Fitting a nanobody to an NfeD-like domain

A tryptophan sits in a loop just beyond a strand of the target, an NfeD-like C-terminal domain-containing protein from Actinomycetes. The site around it combines hydrophobic strand residues with a pair of loop glutamates. The binder is a 123-residue nanobody, and both chains are numbered sequentially. All structures and outcomes here are computed predictions, untested by experiment.

Target: MNGDSSVVGRVGELVHATRGPDGPGEVRVRIRGGTEIYLAWSEEPLPPGTAVLVVGSRGARTVDVVPWSDLPGAH

Starting binder: QVQLVESGGGMVQPGGSLRLSCAASGFSLGDGSNHWVRRAPGKGPEWVSTIRGGGGRKYYADSVKGRFTISRDNAKNTLYLQMNSLKPEDTALYYCAKVQGGGRGPFADMAYWGQGTQVTVSS

Folding the sequences together gives this model.
Amino acid sequence: MNGDSSVVGRVGELVHATRGPDGPGEVRVRIRGGTEIYLAWSEEPLPPGTAVLVVGSRGARTVDVVPWSDLPGAH
Amino acid sequence: QVQLVESGGGMVQPGGSLRLSCAASGFSLGDGSNHWVRRAPGKGPEWVSTIRGGGGRKYYADSVKGRFTISRDNAKNTLYLQMNSLKPEDTALYYCAKVQGGGRGPFADMAYWGQGTQVTVSS
Repeated sequence: MNGDSSVVGRVGELVHATRGPDGPGEVRVRIRGGTEIYLAWSEEPLPPGTAVLVVGSRGARTVDVVPWSDLPGAH
Repeated sequence: QVQLVESGGGMVQPGGSLRLSCAASGFSLGDGSNHWVRRAPGKGPEWVSTIRGGGGRKYYADSVKGRFTISRDNAKNTLYLQMNSLKPEDTALYYCAKVQGGGRGPFADMAYWGQGTQVTVSS
């Protein structure tokens, strides 16, 4: 509750690979002027360095992510 | 030629409803995740909703949860956003997107964006 809902909708970068249903990776997300690391689950395996969007929280600093690419011209 | 085309925007009073459509051509929507993203005047992009490929699990930003519903019709290759109980803060340009990444093959990391459809909620 304390930080997990505030991360939903943010873009992050995987610092450890996800393994799809076989295991979570780790995503770094900017939050409250700093960065935080969450356990991240995705539908398919994603390598480190992948830009991802946080679409949901499972609690306990664990999130659901999807691959992400910014809107052209967005800031 | 590949493209996403949004439609269904317009002007509506607070409490009203709109249904946005996003028609895809040249590629399939249902084999990956599809998104709605909005940009209010003078603001950066805000993620609104996602539907995953496969089982089609749906996710919503807290600001729209309970009011907006994402859906996809794979036979028509079209993504939808049903927007109910609209508020002035929902005023924005709404884009649909398909992002495919992290996989293998020639289409890994592909992203497609539409041009957007304007939604204006004002009395």

Initially, the binder's H35, V37, V99 and W113 surround that tryptophan, target W68. Binder W47, T50 and Y59 cover target V55, while binder R52 reaches target E43. Each variant mutates the working design, the best binder so far, and is compared with it.

Will the target be bound less tightly after T50Q and G53P?

Prediction: Yes, far less tightly. In the working design's CDR2, T50 rests on target V55 and G53 grazes target E43. The variant cannot be placed reliably, so its contacts are unknown. A longer polar side chain may suit the valine poorly, or proline may distort the loop.

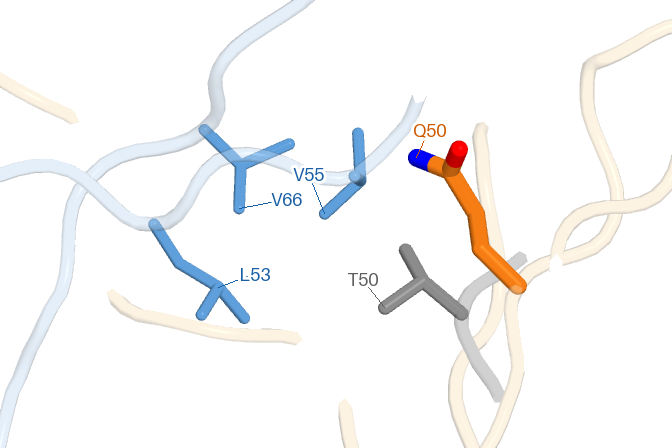
T50Q near target L53, V55 and V66, with the old side chain gray, the new one orange and target residues blue. Each close-up shows one of several predicted models, with close polar atoms joined by dashes; the text goes by what most predictions agree on, which may be fewer bonds.

Are R52Y and V99W tolerated without loss of affinity?

Prediction: No, much affinity is lost. Binder Y52 still meets target E43 and V66, and W99 in CDR3 adds target S69 to P67 and W68. However, the binder shifts, separating its H35 from target W68 and its P45 from target A74. The rings may need more room than the original arrangement allows.

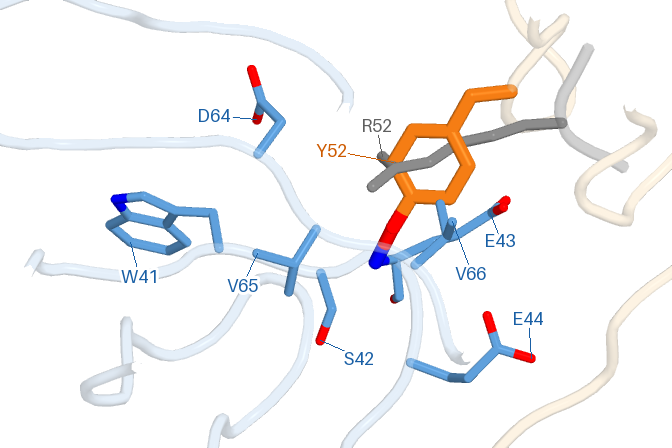
R52Y with nearby target residues, including E43, E44 and V66.

I only have budget for variants that improve binding. Does S33W with V99A qualify?

Prediction: It doesn't; binding goes down. In CDR1, S33 only brushes target V66, whereas W33 lies against target E43, V66 and P67. Binder A99 retains target P67 and W68. Elsewhere, binder W47 loses target V8 and binder T50 loses target V55, though these changes alone do not settle the cause.

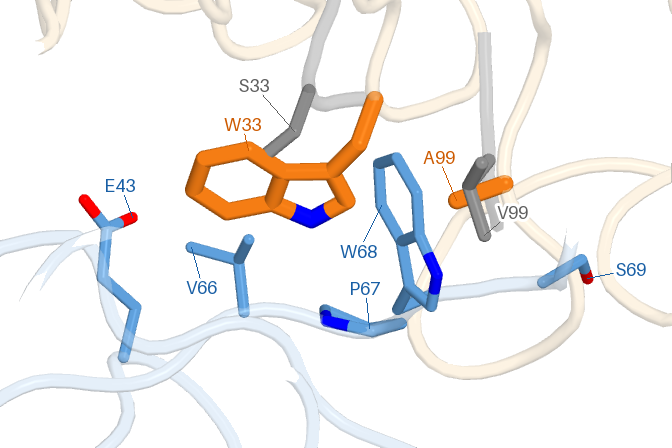
S33W and V99A beside target E43, V66, P67 and W68.

True or false: Y59L with G101I would boost affinity for the target.

Prediction: False; affinity falls sharply. Binder Y59 in CDR2 originally covers target V55 and D64, while G101 in CDR3 skims target E44, L46 and P67. No dependable arrangement emerges for the variant. Losing the aromatic ring or crowding the glycine's space could be responsible.

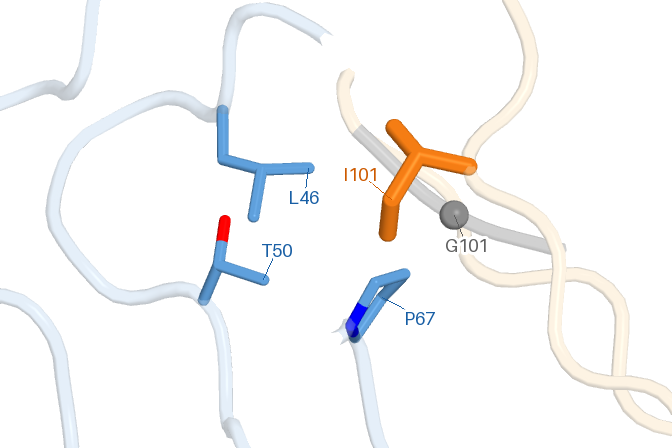
G101I beside target L46, T50 and P67.

How do H35M and G53R affect recognition of the target?

Prediction: Recognition suffers. Binder R53 gains a salt bridge to target E44 that glycine cannot make. In CDR1, M35 keeps target W68 but trades target V66 for L53, and binder V99 loses target W68. Disturbance around the tryptophan may outweigh the charge pairing.

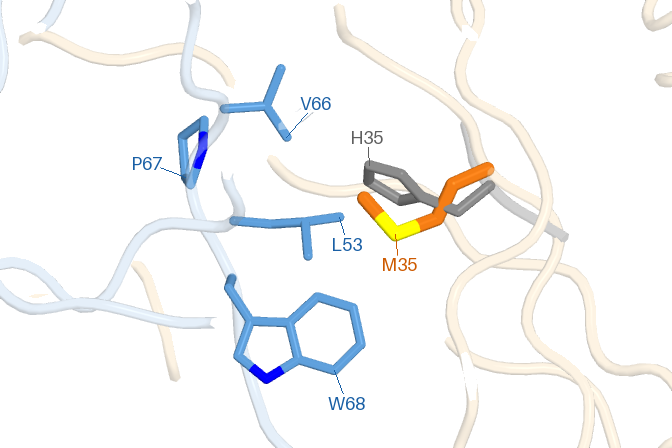
H35M among target L53, V66, P67 and W68.

Will binding be weaker after H35W and R52T?

Prediction: Yes, weaker. Binder W35 adds target P67 to V66 and W68, while binder T52 gives up target V66 and hydrogen-bonds to target E43. Binder V99 and W113 both lose target W68, suggesting that the larger ring at 35 displaces its neighbours.

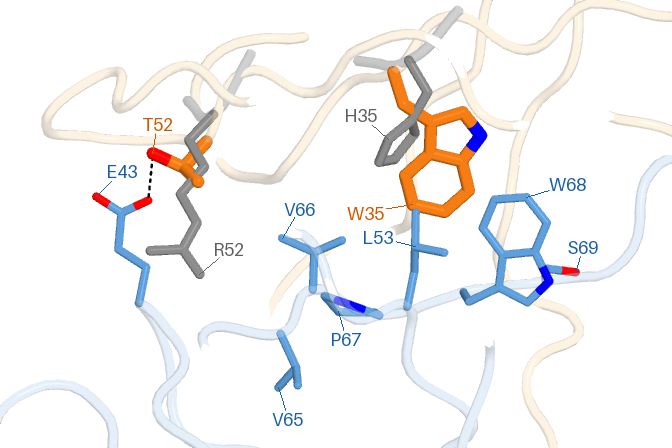
H35W and R52T near target E43, V66, P67 and W68.

Can the binder take R57N and A111T without losing affinity?

Prediction: No, the loss is large. Replacing R57 in CDR2 removes a positive charge near target R58 and leaves N57 without a lasting partner. In CDR3, T111 hydrogen-bonds to target S69, which alanine hardly reaches. Both changes look helpful, and although binder P45 loses target A74, the contacts do not explain the drop.

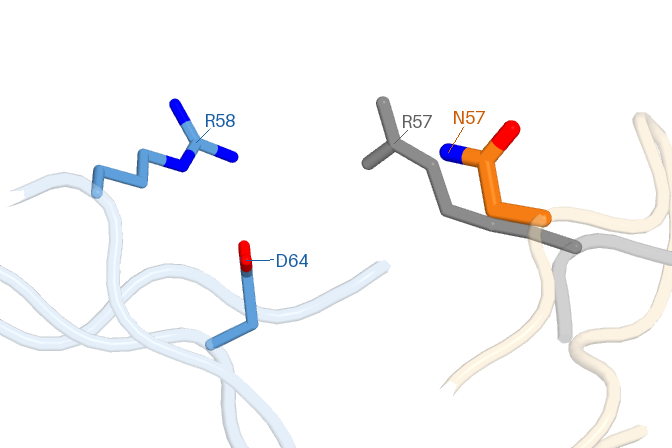
R57N near target R58 and D64.

On a budget reserved for better binders, does R52K with R57S qualify?

Prediction: It doesn't; binding weakens. Binder K52 preserves arginine's charge and its contacts with target E43 and V66, while S57 makes no persistent contact. Binder Y59 loses target D64, and binder P45 loses target A74. Again, removing the apparent repulsion with target R58 brings no net benefit.

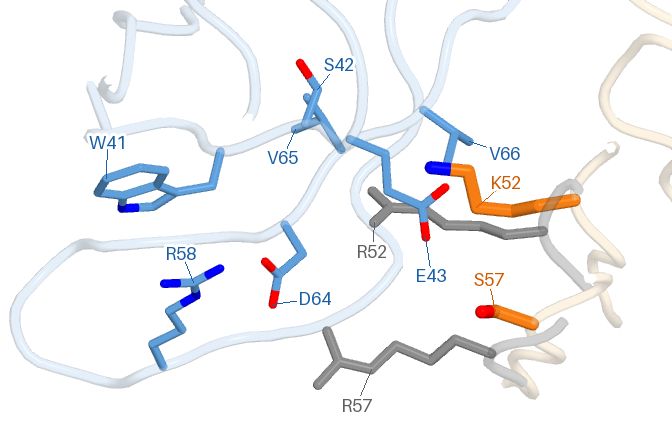
R52K and R57S near target E43, R58, D64 and V66.

True or false: S33T with G53R would raise affinity.

Prediction: True, affinity goes up. Binder T33 settles against target V66, plausibly through the methyl group that serine lacks, and binder H35 gains a hydrogen bond to the target's P67 backbone. Binder R53 only grazes target E43 and E44, but its charge may complement theirs. Despite lost contacts with target V8, V55 and D64, this variant becomes the working design.

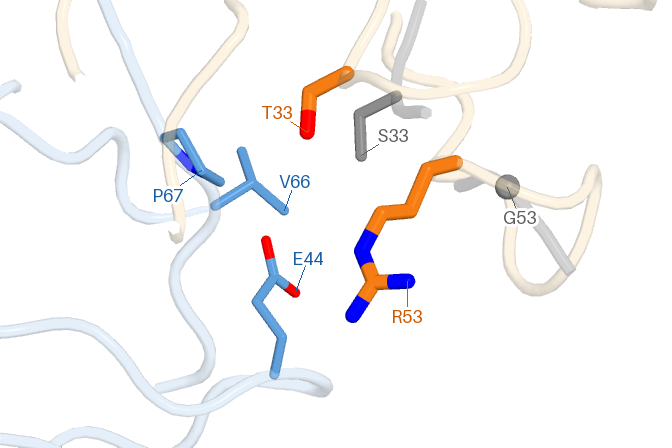
S33T and G53R beside target E44, V66 and P67.

Could you help me understand what T50Y and Y59M do to recognition?

Prediction: Recognition suffers badly. In the working design, T50 now lies against target V66 and Y59 against target V55. The variant's placement is uncertain. Tyrosine may be too bulky at 50, or flexible methionine may be a poor substitute for the flat ring at 59.

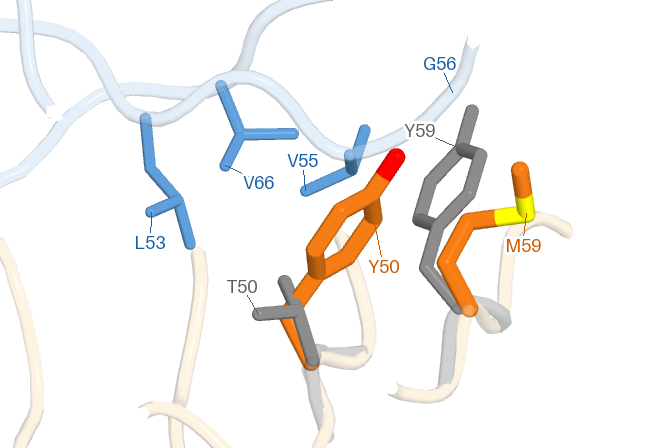
T50Y and Y59M, overlaid on the working design's pose, near target L53, V55 and V66.

Will the target be held less tightly after Y59F and V99Y?

Prediction: Yes, much less tightly. Binder F59 keeps target V55 and adds G56 and D64, but binder Y99 loses target W68, retaining only P67. Hydrogen bonds from binder H35 and W113 to the target backbone also vanish. As with V99W, an aromatic ring may fit poorly here, though neither mutation is tried alone.

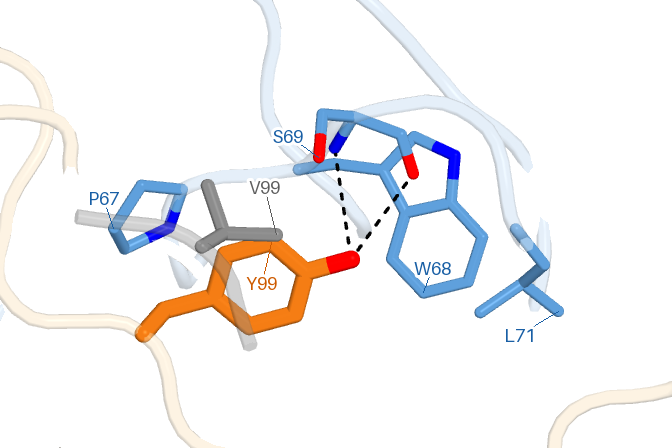
V99Y beside target P67, W68, S69 and L71.

Are H35Y and V99Y tolerated with affinity intact?

Prediction: No, affinity drops steeply. Binder Y35 preserves the hydrogen bond to the target's P67 backbone and meets target V66, but both mutated positions lose target W68. The binder also shifts, which suggests crowding beside the tryptophan.

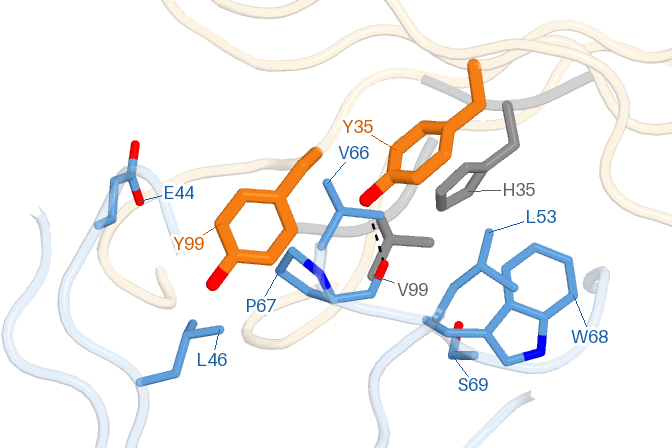
H35Y and V99Y near target V66, P67, W68 and S69.

I can only fund stronger binders. Does T50R with R52H make the cut?

Prediction: It doesn't; binding falls greatly. Beforehand, binder T50 touches target V66, and binder R52 forms salt bridges with target E43 and E44. Afterwards, there is no trustworthy structure to inspect. Histidine may weaken that pairing, and arginine, like glutamine and tyrosine, may be too large at 50.

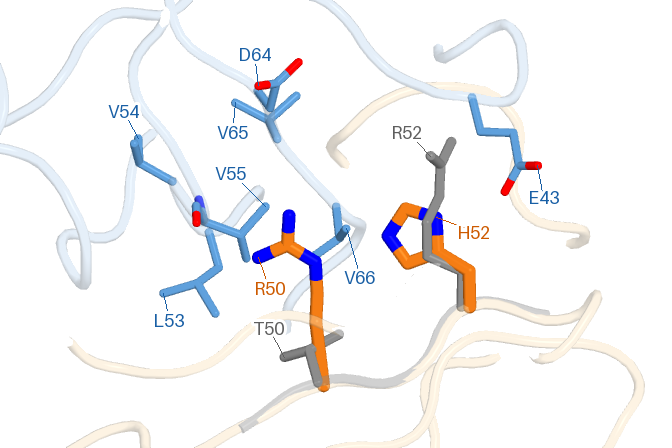
T50R and R52H, overlaid on the working design's pose, near target E43, V55 and V66.

True or false: V99I with M110Q would strengthen binding.

Prediction: True, binding strengthens. Binder I99 keeps target W68 and exchanges target P67 for S69. Binder W47 and T50 regain target V8 and V55 respectively, although binder H35 loses its hydrogen bond. Isoleucine may fill the space without an aromatic ring's bulk. Neither residue at CDR3 position 110 holds a steady contact, but an indirect contribution remains possible. Both mutations enter the working design.

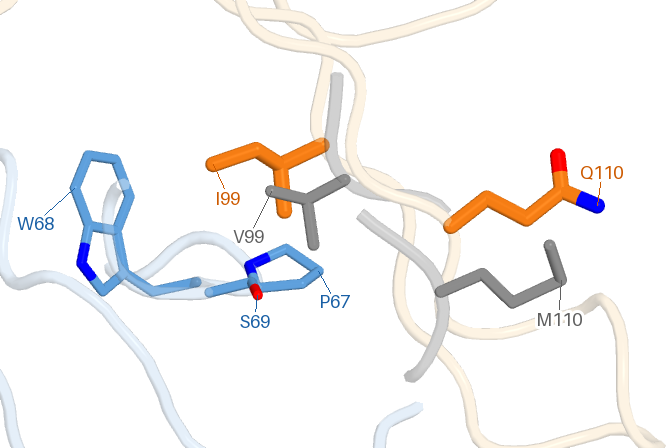
V99I and M110Q with target P67, W68 and S69.

What happens to recognition with R52L and G54L?

Prediction: Recognition improves. In CDR2, L52 rests against target E43 as arginine does, and L54 brushes that glutamate where glycine has no stable contact. Binder R53 swaps its packing against target E43 for a hydrogen bond from its own backbone. The loop may sit better as a result, but neither leucine can be credited alone. Both are carried forward.

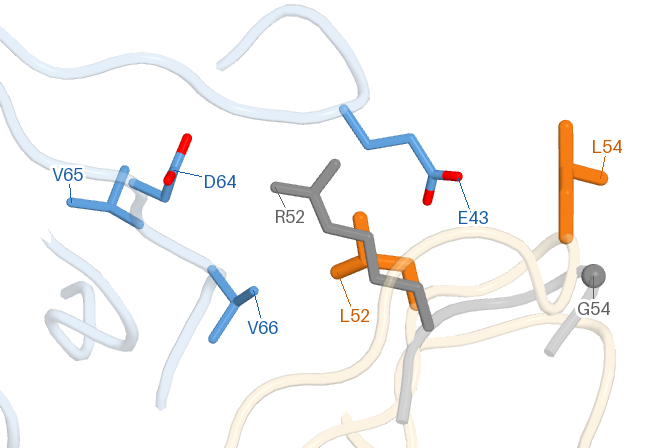
R52L and G54L near target E43, D64 and V66.

Will the binder's grip loosen after T50V and A111L?

Prediction: Yes, considerably. Binder V50 keeps threonine's contact with target V55, while L111 reaches further than alanine, onto target S69 and L71. Yet binder T33 and H35 lose target V66, and binder V37 loses target W68. Extra bulk at 111 may pry the centre apart, or the hydroxyl at 50 may matter.

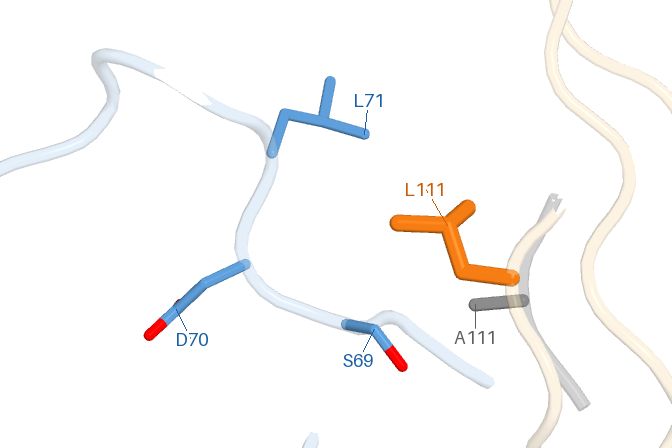
A111L beside target S69, D70 and L71.

The best design overall carries S33T, R52L, G53R, G54L, V99I and M110Q. It is predicted to bind far better than the starting binder, with a confidently modelled interface.

Final binder: QVQLVESGGGMVQPGGSLRLSCAASGFSLGDGTNHWVRRAPGKGPEWVSTILRLGGRKYYADSVKGRFTISRDNAKNTLYLQMNSLKPEDTALYYCAKIQGGGRGPFADQAYWGQGTQVTVSS

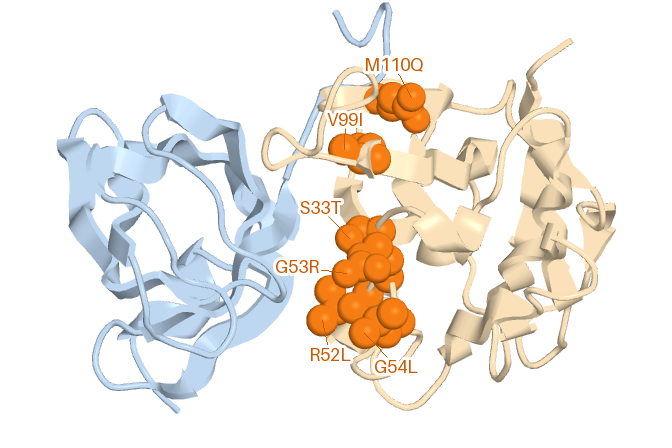
The whole final complex, with the target pale blue, the binder pale orange and side chains that differ from the start as orange spheres.

Against this target, the predictions favor enclosing target W68 with binder H35, V37, I99 and W113, combining histidine at 35 with a medium-sized, branched hydrophobic residue at 99. On the hydrophobic strands, they favor compact threonines at binder positions 33 and 50, facing target V66 and V55, alongside the binder's aromatic W47 and Y59. Framework residues R39, P45 and Y95 hold the target's tail around L71 and A74.

At the acidic loop, the favored design pairs binder R53 and R104 with target E44, while binder L52 and the R53 backbone meet target E43. Position 52 therefore need not be charged.

The predictions disfavor variants that put aromatics at binder position 99, enlarge A111, or replace H35, T50, R57 or Y59, although each warning rests on paired mutations. They also caution against gaining a local contact at the expense of the packing around target W68.